Client: A glutamate on my target, a bacterial cytoplasmic protein, sits against two arginines, a histidine and a phenylalanine of my antibody Fv.

The target is: MFDKRDLVRLANMKMPFGKYSGRVLIDLPEPYLLWFAKQGFPDGELGRLLALTLEMKIEGLEEVIRPLKGFSLDAQA

The starting Fv is: VH: QVQLVQSGAEVKKPGASVKVSCKAFGYTFTKSFIHWVRQAPGQGLEWVGWIMFYVGRTNYAQKFQGRVTMTRDTSISTAYMELSRLRSDDTAVYYCARSSKENHAMDIWGQGTMVTVSS VL: DIQMTQSPSSVSASVGDRVTIACRASESILNFLNWYQQRPGKAPQLLIYAASNLESGVPSRFSGSGSGTDFTLTINSLQPEDFATYYCQQRLLFQRTFGGGTKLEIK

This is the structural model for those sequences.
């Protein structure tokens, strides 16, 4: 099932390497994400979230994600 | 000039499977979702699922999970929907439709494929 | 899952009338709502996307409004070719849900 916490991750996680290192995943350019789709997404959670980012951008769902910037999944003290 | 052309009508017995094709003309599917929508006689529209054509990722309505498979062949610009373990209430016209970044809506529809499931 | 409720299920009106069709979502879908027209025996056609944007080639007598949970399709100065069934459809996330449809009959 779809994990709604992933939406918060797309809005707040930063790309850890490459040309757009430090950029929030939802802000990655679509051509960059399409390049990953052709070459293969990285293994693990990063690859899964990059694929989800691409799907969101192609379907025009960024407006759902962007308001979640600044939210935290681990806000416990 | 953009058209989606579907395969012809099918008559099937309960328990069988059906595979409907949807071929695009005058359009490249690279950034499109292909949706499948069905309509039983005299009834409303029911979304079955989509396939992200270039990447091959799919999403199905819960009702069809486990019975539907959507695939595509990018070399011939064709999407497919296969529905298994057919029953009489699967009798419907099955449409393919594309959505794209321009409007994120089903703006081009195939002509529909009648699938009749009867003993 | 998001449920889409259309009302009325059918409506009778005369040529020249204004007709309003309602669509309600079970939770907020922002402006992520589309309207389709289906004439008898034909595939559906897109009328309106993102709640209020007319698709290219759609007559200006059609308009859409609303956001959140409550949406309307309005047909000003009804024409004989508007005899059809109208569907709303939500697209908030990856799932899609159609309303039950509204059949428009000309008196």
């Amino acid at each position: 099932m779809f994990d709604k916490r992933d939406l918060v991750r797309l809005a707040n996680m930063k790309m850890p390497f490459g040309k757009y290192s430090g950029r929030v995943l939802i802000d990655l350019p679509e051509p960059y994400l399409l390049w990953f789709a052709k070459q293969g997404f990285p293994d693990g959670e990063l690859g899964r979230l990059l694929a989800l980012t691409l799907e969101m951008k192609i379907e025009g769902l960024e407006e759902v994600i962007r308001p979640l910037k600044g939210f935290s999944l681990d806000a416990q003290a | 000039q953009v058209q989606l052309v579907q395969s012809g009508a099918e008559v099937k017995k309960p328990g069988a499977s059906v595979k409907v094709s949807c071929k695009a003309f005058g359009y490249t599917f690279t950034k499109s979702f292909i949706h499948w929508v069905r309509q039983a006689p005299g009834q409303g529209l029911e979304w079955v699922g989509w396939i992200m054509f270039y990447v091959g990722r799919t999403n199905y309505a819960q009702k069809f999970q486990g019975r539907v498979t959507m695939t595509r062949d990018t070399s011939i610009s064709t999407a497919y929907m296969e529905l298994s373990r057919l029953r009489s209430d699967d009798t419907a016209v099955y449409y393919c439709a594309r959505s794209s970044k321009e409007n994120h809506a089903m703006d081009i529809w195939g002509q529909g494929t009648m699938v009749t499931v009867s003993s | 899952d998001i449920q889409m409720t259309q009302s009325p299920s059918s409506v009778s009106a005369s040529v020249g009338d204004r007709v309003t069709i309602a669509c309600r979502a079970s939770e907020s879908i922002l402006n992520f709502l589309n309207w389709y027209q289906q004439r008898p025996g034909k595939a559906p056609q897109l009328l309106i996307y993102a709640a209020s944007n007319l698709e290219s080639g759609v007559p200006s007598r059609f308009s859409g409004s609303g956001s959140g949970t409550d949406f309307t399709l309005t047909i000003n100065s009804l024409q004989p070719e508007d005899f059809a069934t109208y569907y709303c459809q939500q697209r908030l996330l990856f799932q899609r849900t159609f309303g039950g449809g509204t059949k428009l009959e000309i008196k």

Consultant: That is target E59. Every structure and effect here is computed by comparing predicted interfaces, not measured. Numbering is sequential along each chain, and residues without a heavy-chain or light-chain label are the target's.

Client: The first round has heavy-chain F to L at position 33 and K to G at position 101, with light-chain F to L at position 32. How does affinity change?

Consultant: Heavy-chain F33 touches I58 and E59, heavy-chain K101 meets E30 and I58, and light-chain F32 covers L61, E63 and V64. Predicted affinity is about unchanged, so the start remains the parent, our best design so far. The leucines keep I58 and a trace of L61, while glycine loses the E30 salt bridge. The contacts don't explain this tolerance.

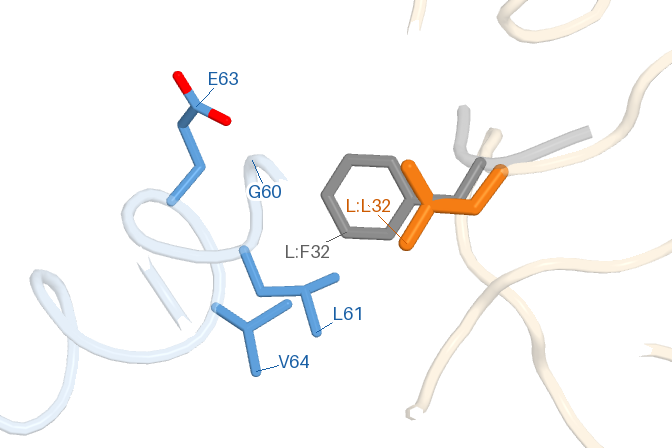
Light-chain F to L at position 32, old side chain gray and new orange, with target L61, E63 and V64 in blue. Dashes in these pictures mark polar contacts in a single prediction; the text counts only contacts that most of the models share.

Client: Do heavy-chain Y to F at position 54 and R to M at position 57, with light-chain R to G at position 91, raise, lower or preserve binding?

Consultant: The tyrosine touches K38, and the arginines form salt bridges with E55 and E59, respectively. The mutations lower predicted binding. No reliable pose emerges, but removing two positive charges from an acidic site may be responsible.

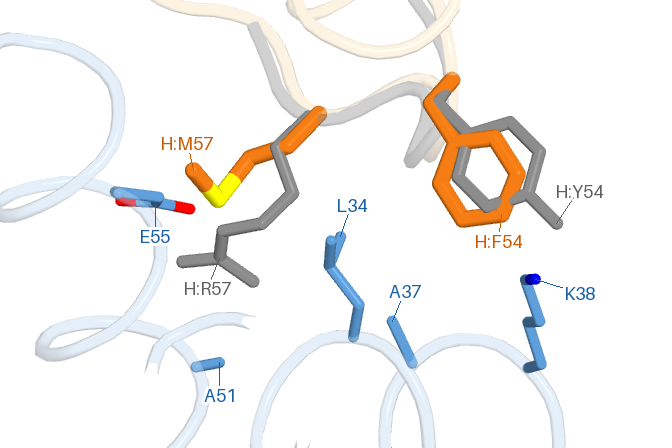
Heavy-chain R to M at position 57 and Y to F at position 54, overlaid on the parent's pose near target K38 and E55.

Client: Do heavy-chain S to Y at position 99, with light-chain F to Y at position 32 and F to N at position 94, strengthen or weaken the complex?

Consultant: Heavy-chain S99 grazes E59, light-chain F32 covers the L61 patch, and light-chain F94 nestles among F2, L52, E55, M56 and L61. They weaken the modelled complex and leave its geometry uncertain. Small, polar asparagine probably suits that largely hydrophobic pocket poorly.

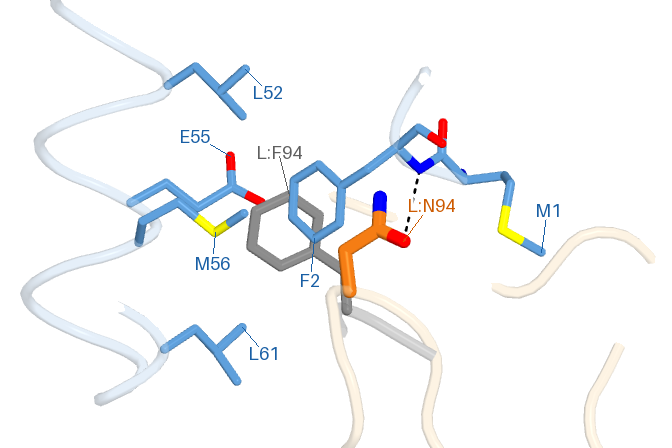
Light-chain F to N at position 94, near target F2, L52 and M56.

Client: Should I prioritize heavy-chain F to R at position 33, with light-chain F to Q at position 32 and L to E at position 92?

Consultant: The phenylalanines cover the I58 and L61 patches, and the leucine brushes L61 and V64. Deprioritize it; predicted binding falls. The pose is unresolved, though three polar replacements plausibly sacrifice hydrophobic contact.

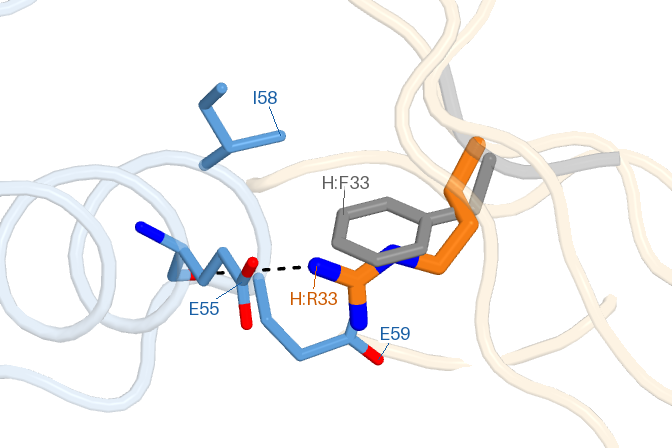
Heavy-chain F to R at position 33, near target I58 and E59.

Client: Tell me if heavy-chain S to K at position 99, with light-chain F to H at position 94, compromises binding.

Consultant: The serine skims E59, and the phenylalanine fills the M56 pocket. Yes, predicted binding is compromised. Without a trustworthy pose, I can only suspect that histidine is too polar or lysine too bulky.

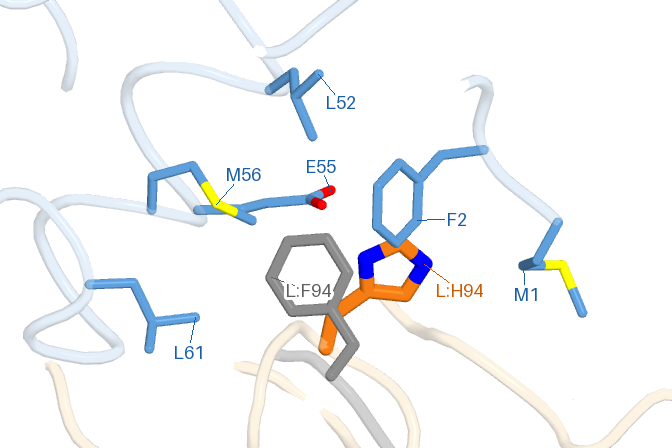
Light-chain F to H at position 94, near target F2, M56 and L61.

Client: True or false: binding drops with heavy-chain R to H at position 57, plus light-chain F to K at positions 32 and 94.

Consultant: The arginine pairs with E55, and both rings meet hydrophobic surface around L61. True, it is expected to bind less well. Its placement is unclear, but even an acidic target may reject charges on its greasy patches.

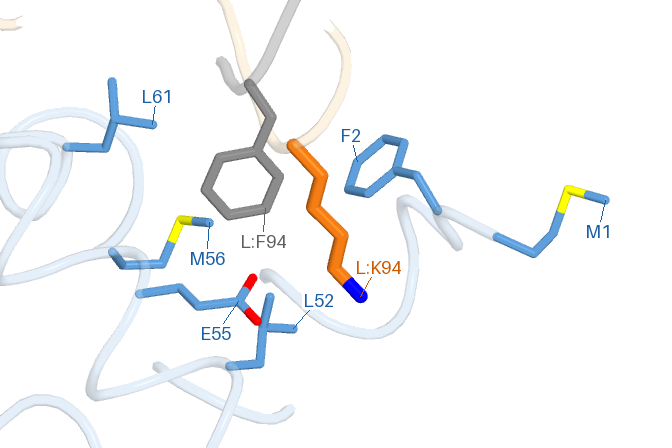
Light-chain F to K at position 94, near target L52, E55 and M56.

Client: How does affinity respond to heavy-chain F to Y at position 33, with light-chain R to H at position 91 and L to I at position 92?

Consultant: Heavy-chain F33 contacts I58 and E59, light-chain R91 grips E59 by side chain and backbone, and light-chain L92 grazes L61 and V64. Predicted affinity falls sharply, with no dependable pose. Histidine, shorter and mostly neutral, may fail to hold E59.

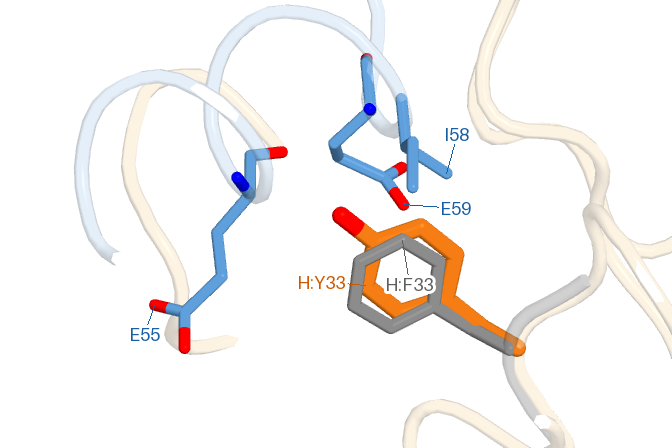
Heavy-chain F to Y at position 33, overlaid on the parent's pose near target I58 and E59.

Client: Do heavy-chain F to K at position 33 and V to S at position 55 raise, lower or preserve binding?

Consultant: The ring rests on I58 and E59, while the valine just reaches A37. They lower computed binding. New contacts are uncertain, though lysine may cover I58 poorly.

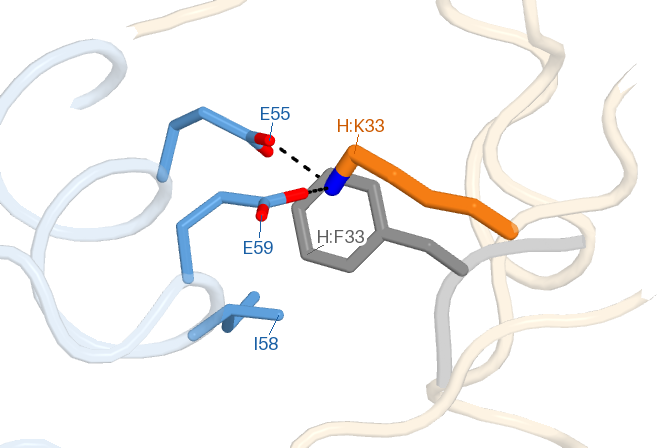
Heavy-chain F to K at position 33, near target E55, I58 and E59.

Client: Do heavy-chain F to L at position 33 and M to Y at position 52 strengthen or weaken the complex?

Consultant: Both old residues touch I58, with the phenylalanine also on E59 and the methionine on E55. The pair greatly strengthens the predicted complex, making this the parent. Both replacements keep I58, the tyrosine hydrogen-bonds to E30, and heavy-chain W50 gains a hydrogen bond to E59. These bonds may outweigh the salt bridges lost by heavy-chain K31 and light-chain R91, but neither mutation earns sole credit.

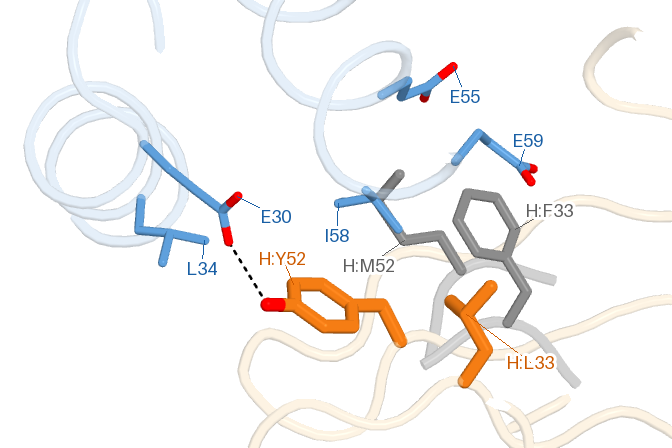
Heavy-chain M to Y at position 52 and F to L at position 33, near target E30 and I58.

Client: Should I prioritize heavy-chain R to F at position 57 and N to S at position 59, with light-chain F to Y at position 94?

Consultant: The arginine pairs with E55, the asparagine brushes E59, and the phenylalanine occupies the M56 pocket. There is no particular reason to; predicted binding is similar, and the parent stays. The new phenylalanine spreads over F41, A51, L54, E55 and I58, and serine hydrogen-bonds to E55, but tyrosine keeps only F2 and M56. Gains and losses may cancel.

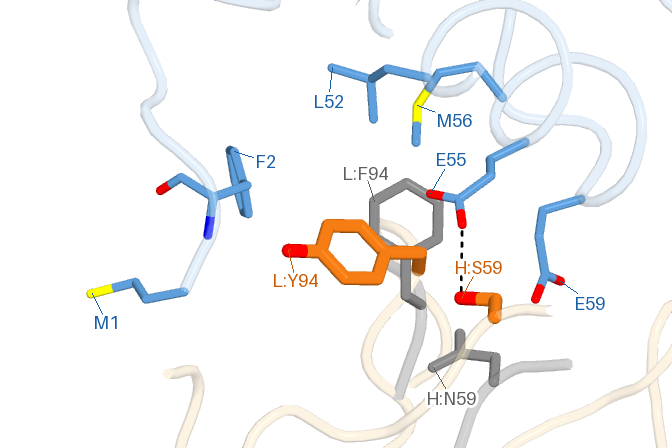
Light-chain F to Y at position 94 and heavy-chain N to S at position 59, near target F2, E55 and M56.

Client: Is binding compromised by heavy-chain R to S at position 57, with light-chain R to G at position 91 and L to F at position 92?

Consultant: The arginines hold E55 and the E59 backbone, and the leucine skims L61. Yes, predicted binding suffers severely, and no pose is convincing. Losing both arginines is again a plausible cause.

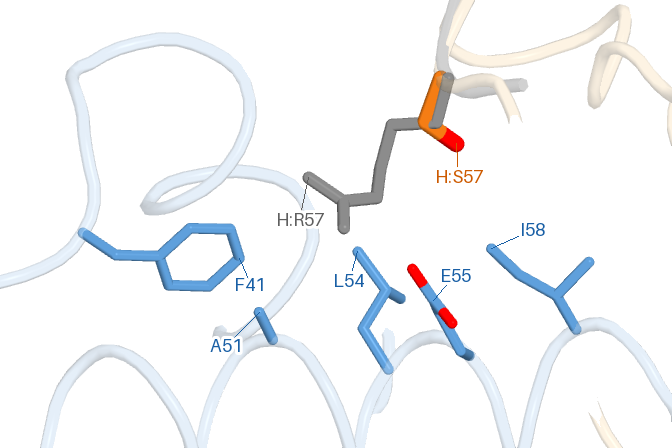
Heavy-chain R to S at position 57, near target L54 and E55.

Client: True or false: binding drops with heavy-chain V to I at position 55, plus light-chain L to F at position 92 and L to S at position 93.

Consultant: The valine touches L34, A37 and K38, light-chain L92 grazes L61, and light-chain L93 meets F2. False; it is predicted to bind better and becomes the parent. Isoleucine keeps only L34, and the phenylalanine takes over F2 as serine lets go. Heavy-chain W50 adds I58 and heavy-chain R57 adds L54, so the benefit may lie in redistributed hydrophobic contact.

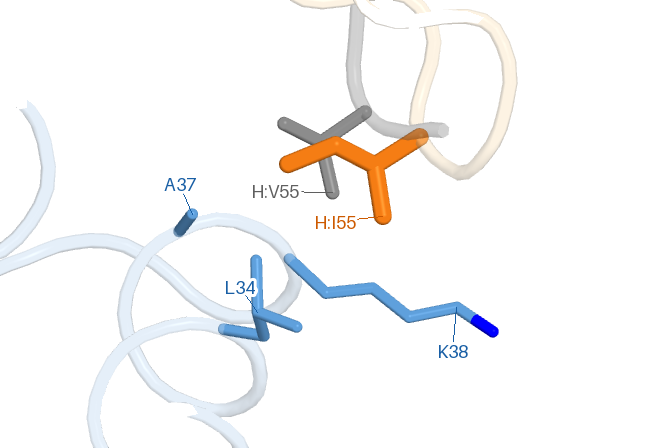
Heavy-chain V to I at position 55, near target L34, A37 and K38.

Client: How do heavy-chain R to K at position 57 and K to G at position 101 change affinity?

Consultant: Heavy-chain R57 touches L54 and pairs with E55, while heavy-chain K101 holds E30 and the K57 backbone. They lower predicted affinity. The new lysine keeps E55 and trades L54 for I58, but glycine holds nothing. That glycine is tolerated in the first round, so its cost may depend on the backbone bond, which the start lacks.

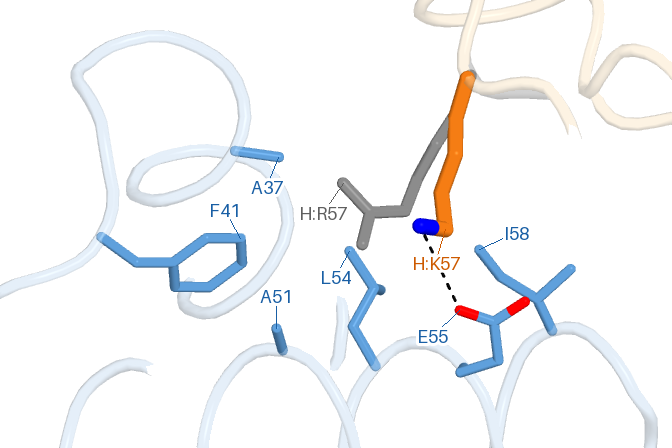
Heavy-chain R to K at position 57, near target L54, E55 and I58.

Client: Do heavy-chain L to I at position 33, with light-chain L to T at position 30 and F to M at position 32, raise, lower or preserve binding?

Consultant: In order, the old residues touch I58, graze V64, and cover L61, E63 and V64. Modelled binding is lower. Isoleucine retains I58, but neither light-chain replacement reaches V64. Heavy-chain R57 also loses L54 and light-chain F92 loses F2, suggesting a looser fit.

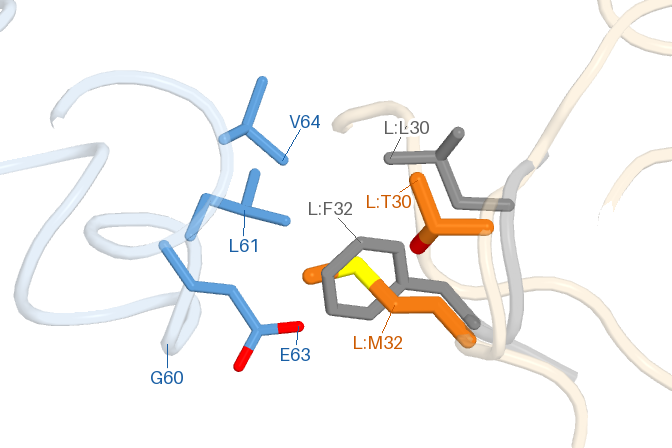
Light-chain F to M at position 32 and L to T at position 30, near target L61, E63 and V64.

Client: Do heavy-chain R to W at position 57, with light-chain F to P at position 32 and F to S at position 92, strengthen or weaken the complex?

Consultant: The arginine engages L54 and E55, and the rings cover the L61 patch and F2. They greatly weaken the predicted complex. Tryptophan lies across F41, A51, L54, E55 and I58, but proline and serine make no lasting contact. Since an earlier variant tolerates an aromatic at heavy-chain position 57, I suspect the missing light-chain rings.

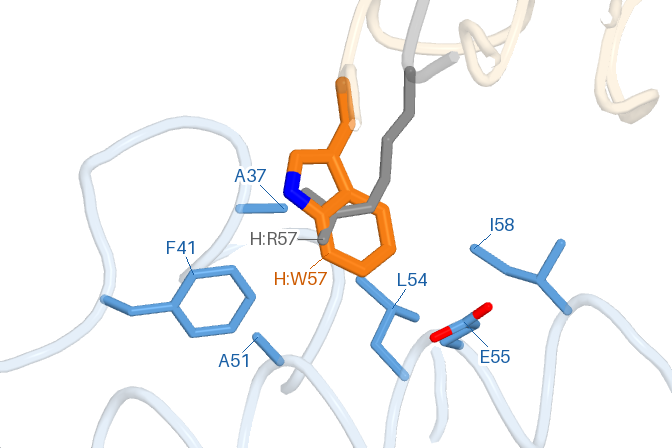
Heavy-chain R to W at position 57, near target F41, L54 and E55.

Client: Should I prioritize heavy-chain K to Y at position 31, Y to I at position 52 and H to E at position 104?

Consultant: The lysine has no stable partner, the tyrosine bonds to E30 while touching L34 and I58, and the histidine meets G60. Deprioritize it; expected binding falls steeply. The pose is unreliable, but isoleucine cannot supply that hydrogen bond, and glutamate may repel E59.

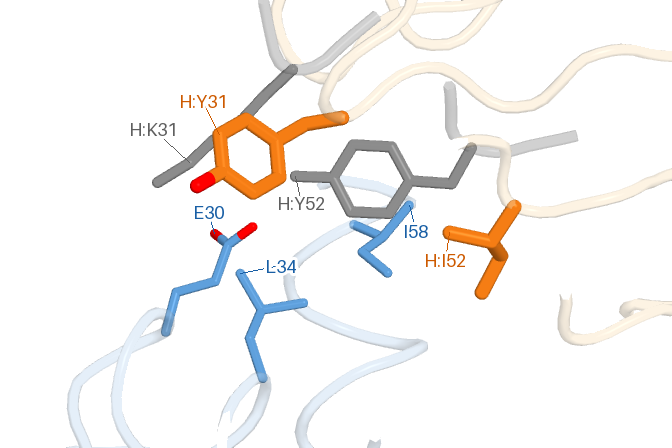
Heavy-chain Y to I at position 52 and K to Y at position 31, near target E30, L34 and I58.

Client: Tell me if heavy-chain F to L at position 29, I to V at position 55 and H to Y at position 104 compromise binding.

Consultant: The phenylalanine makes no consistent target contact, the isoleucine touches L34, and the histidine touches G60. They don't; predicted binding strengthens, and all three are kept. Leucine stays off the target, valine keeps L34, and tyrosine spans E59 and G60, while heavy-chain Y52 settles against E30. The larger ring may help, though its effect isn't isolated.

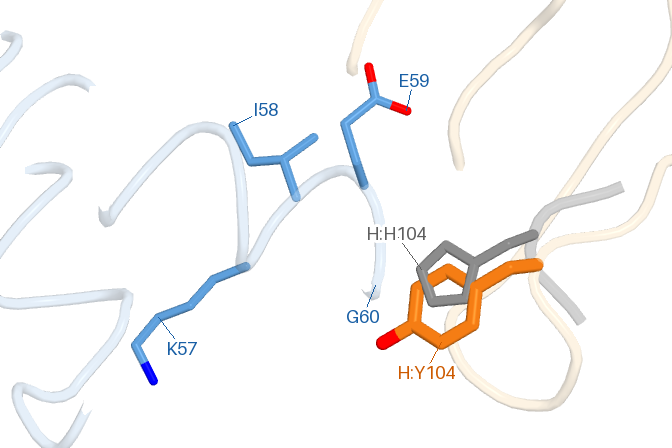
Heavy-chain H to Y at position 104, near target E59 and G60.

Client: Which design is best overall?

Consultant: That one, with a confident interface and predicted binding far above the start. It carries heavy-chain L29, L33, Y52 and Y104, with light-chain F92 and S93.

Its sequence is: VH: QVQLVQSGAEVKKPGASVKVSCKAFGYTLTKSLIHWVRQAPGQGLEWVGWIYFYVGRTNYAQKFQGRVTMTRDTSISTAYMELSRLRSDDTAVYYCARSSKENYAMDIWGQGTMVTVSS VL: DIQMTQSPSSVSASVGDRVTIACRASESILNFLNWYQQRPGKAPQLLIYAASNLESGVPSRFSGSGSGTDFTLTINSLQPEDFATYYCQQRFSFQRTFGGGTKLEIK

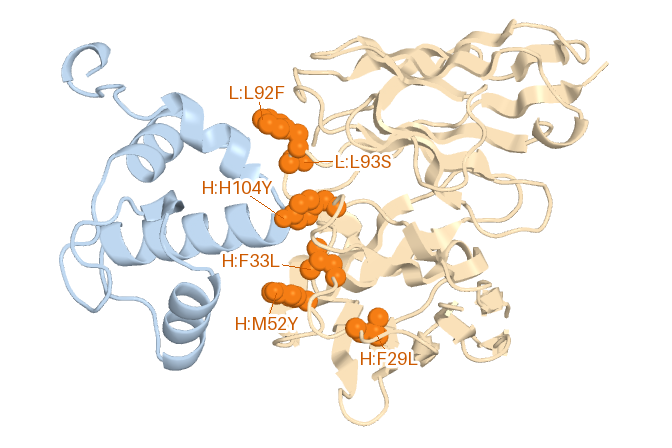
The final complex, target pale blue and binder pale orange, with side chains that differ from the start as orange spheres.

Client: What does this target want from a binder?

Consultant: The predictions favor surrounding E59 with a salt bridge from light-chain R96, hydrogen bonds from light-chain R91 and heavy-chain W50, and the ring of heavy-chain Y104. E30 suits heavy-chain Y52 as a hydrogen-bond donor and heavy-chain K101 as a positive partner. Hydrophobic contact comes from heavy-chain L33 on I58 and from three light-chain rings: position 32 on L61 and V64, position 92 on F2, and position 94 in the M56 pocket.

They disfavor charged or small polar residues on those hydrophobic patches, replacing light-chain R91, and adding acid near E59. Because every round combines mutations, each of these preferences remains an inference.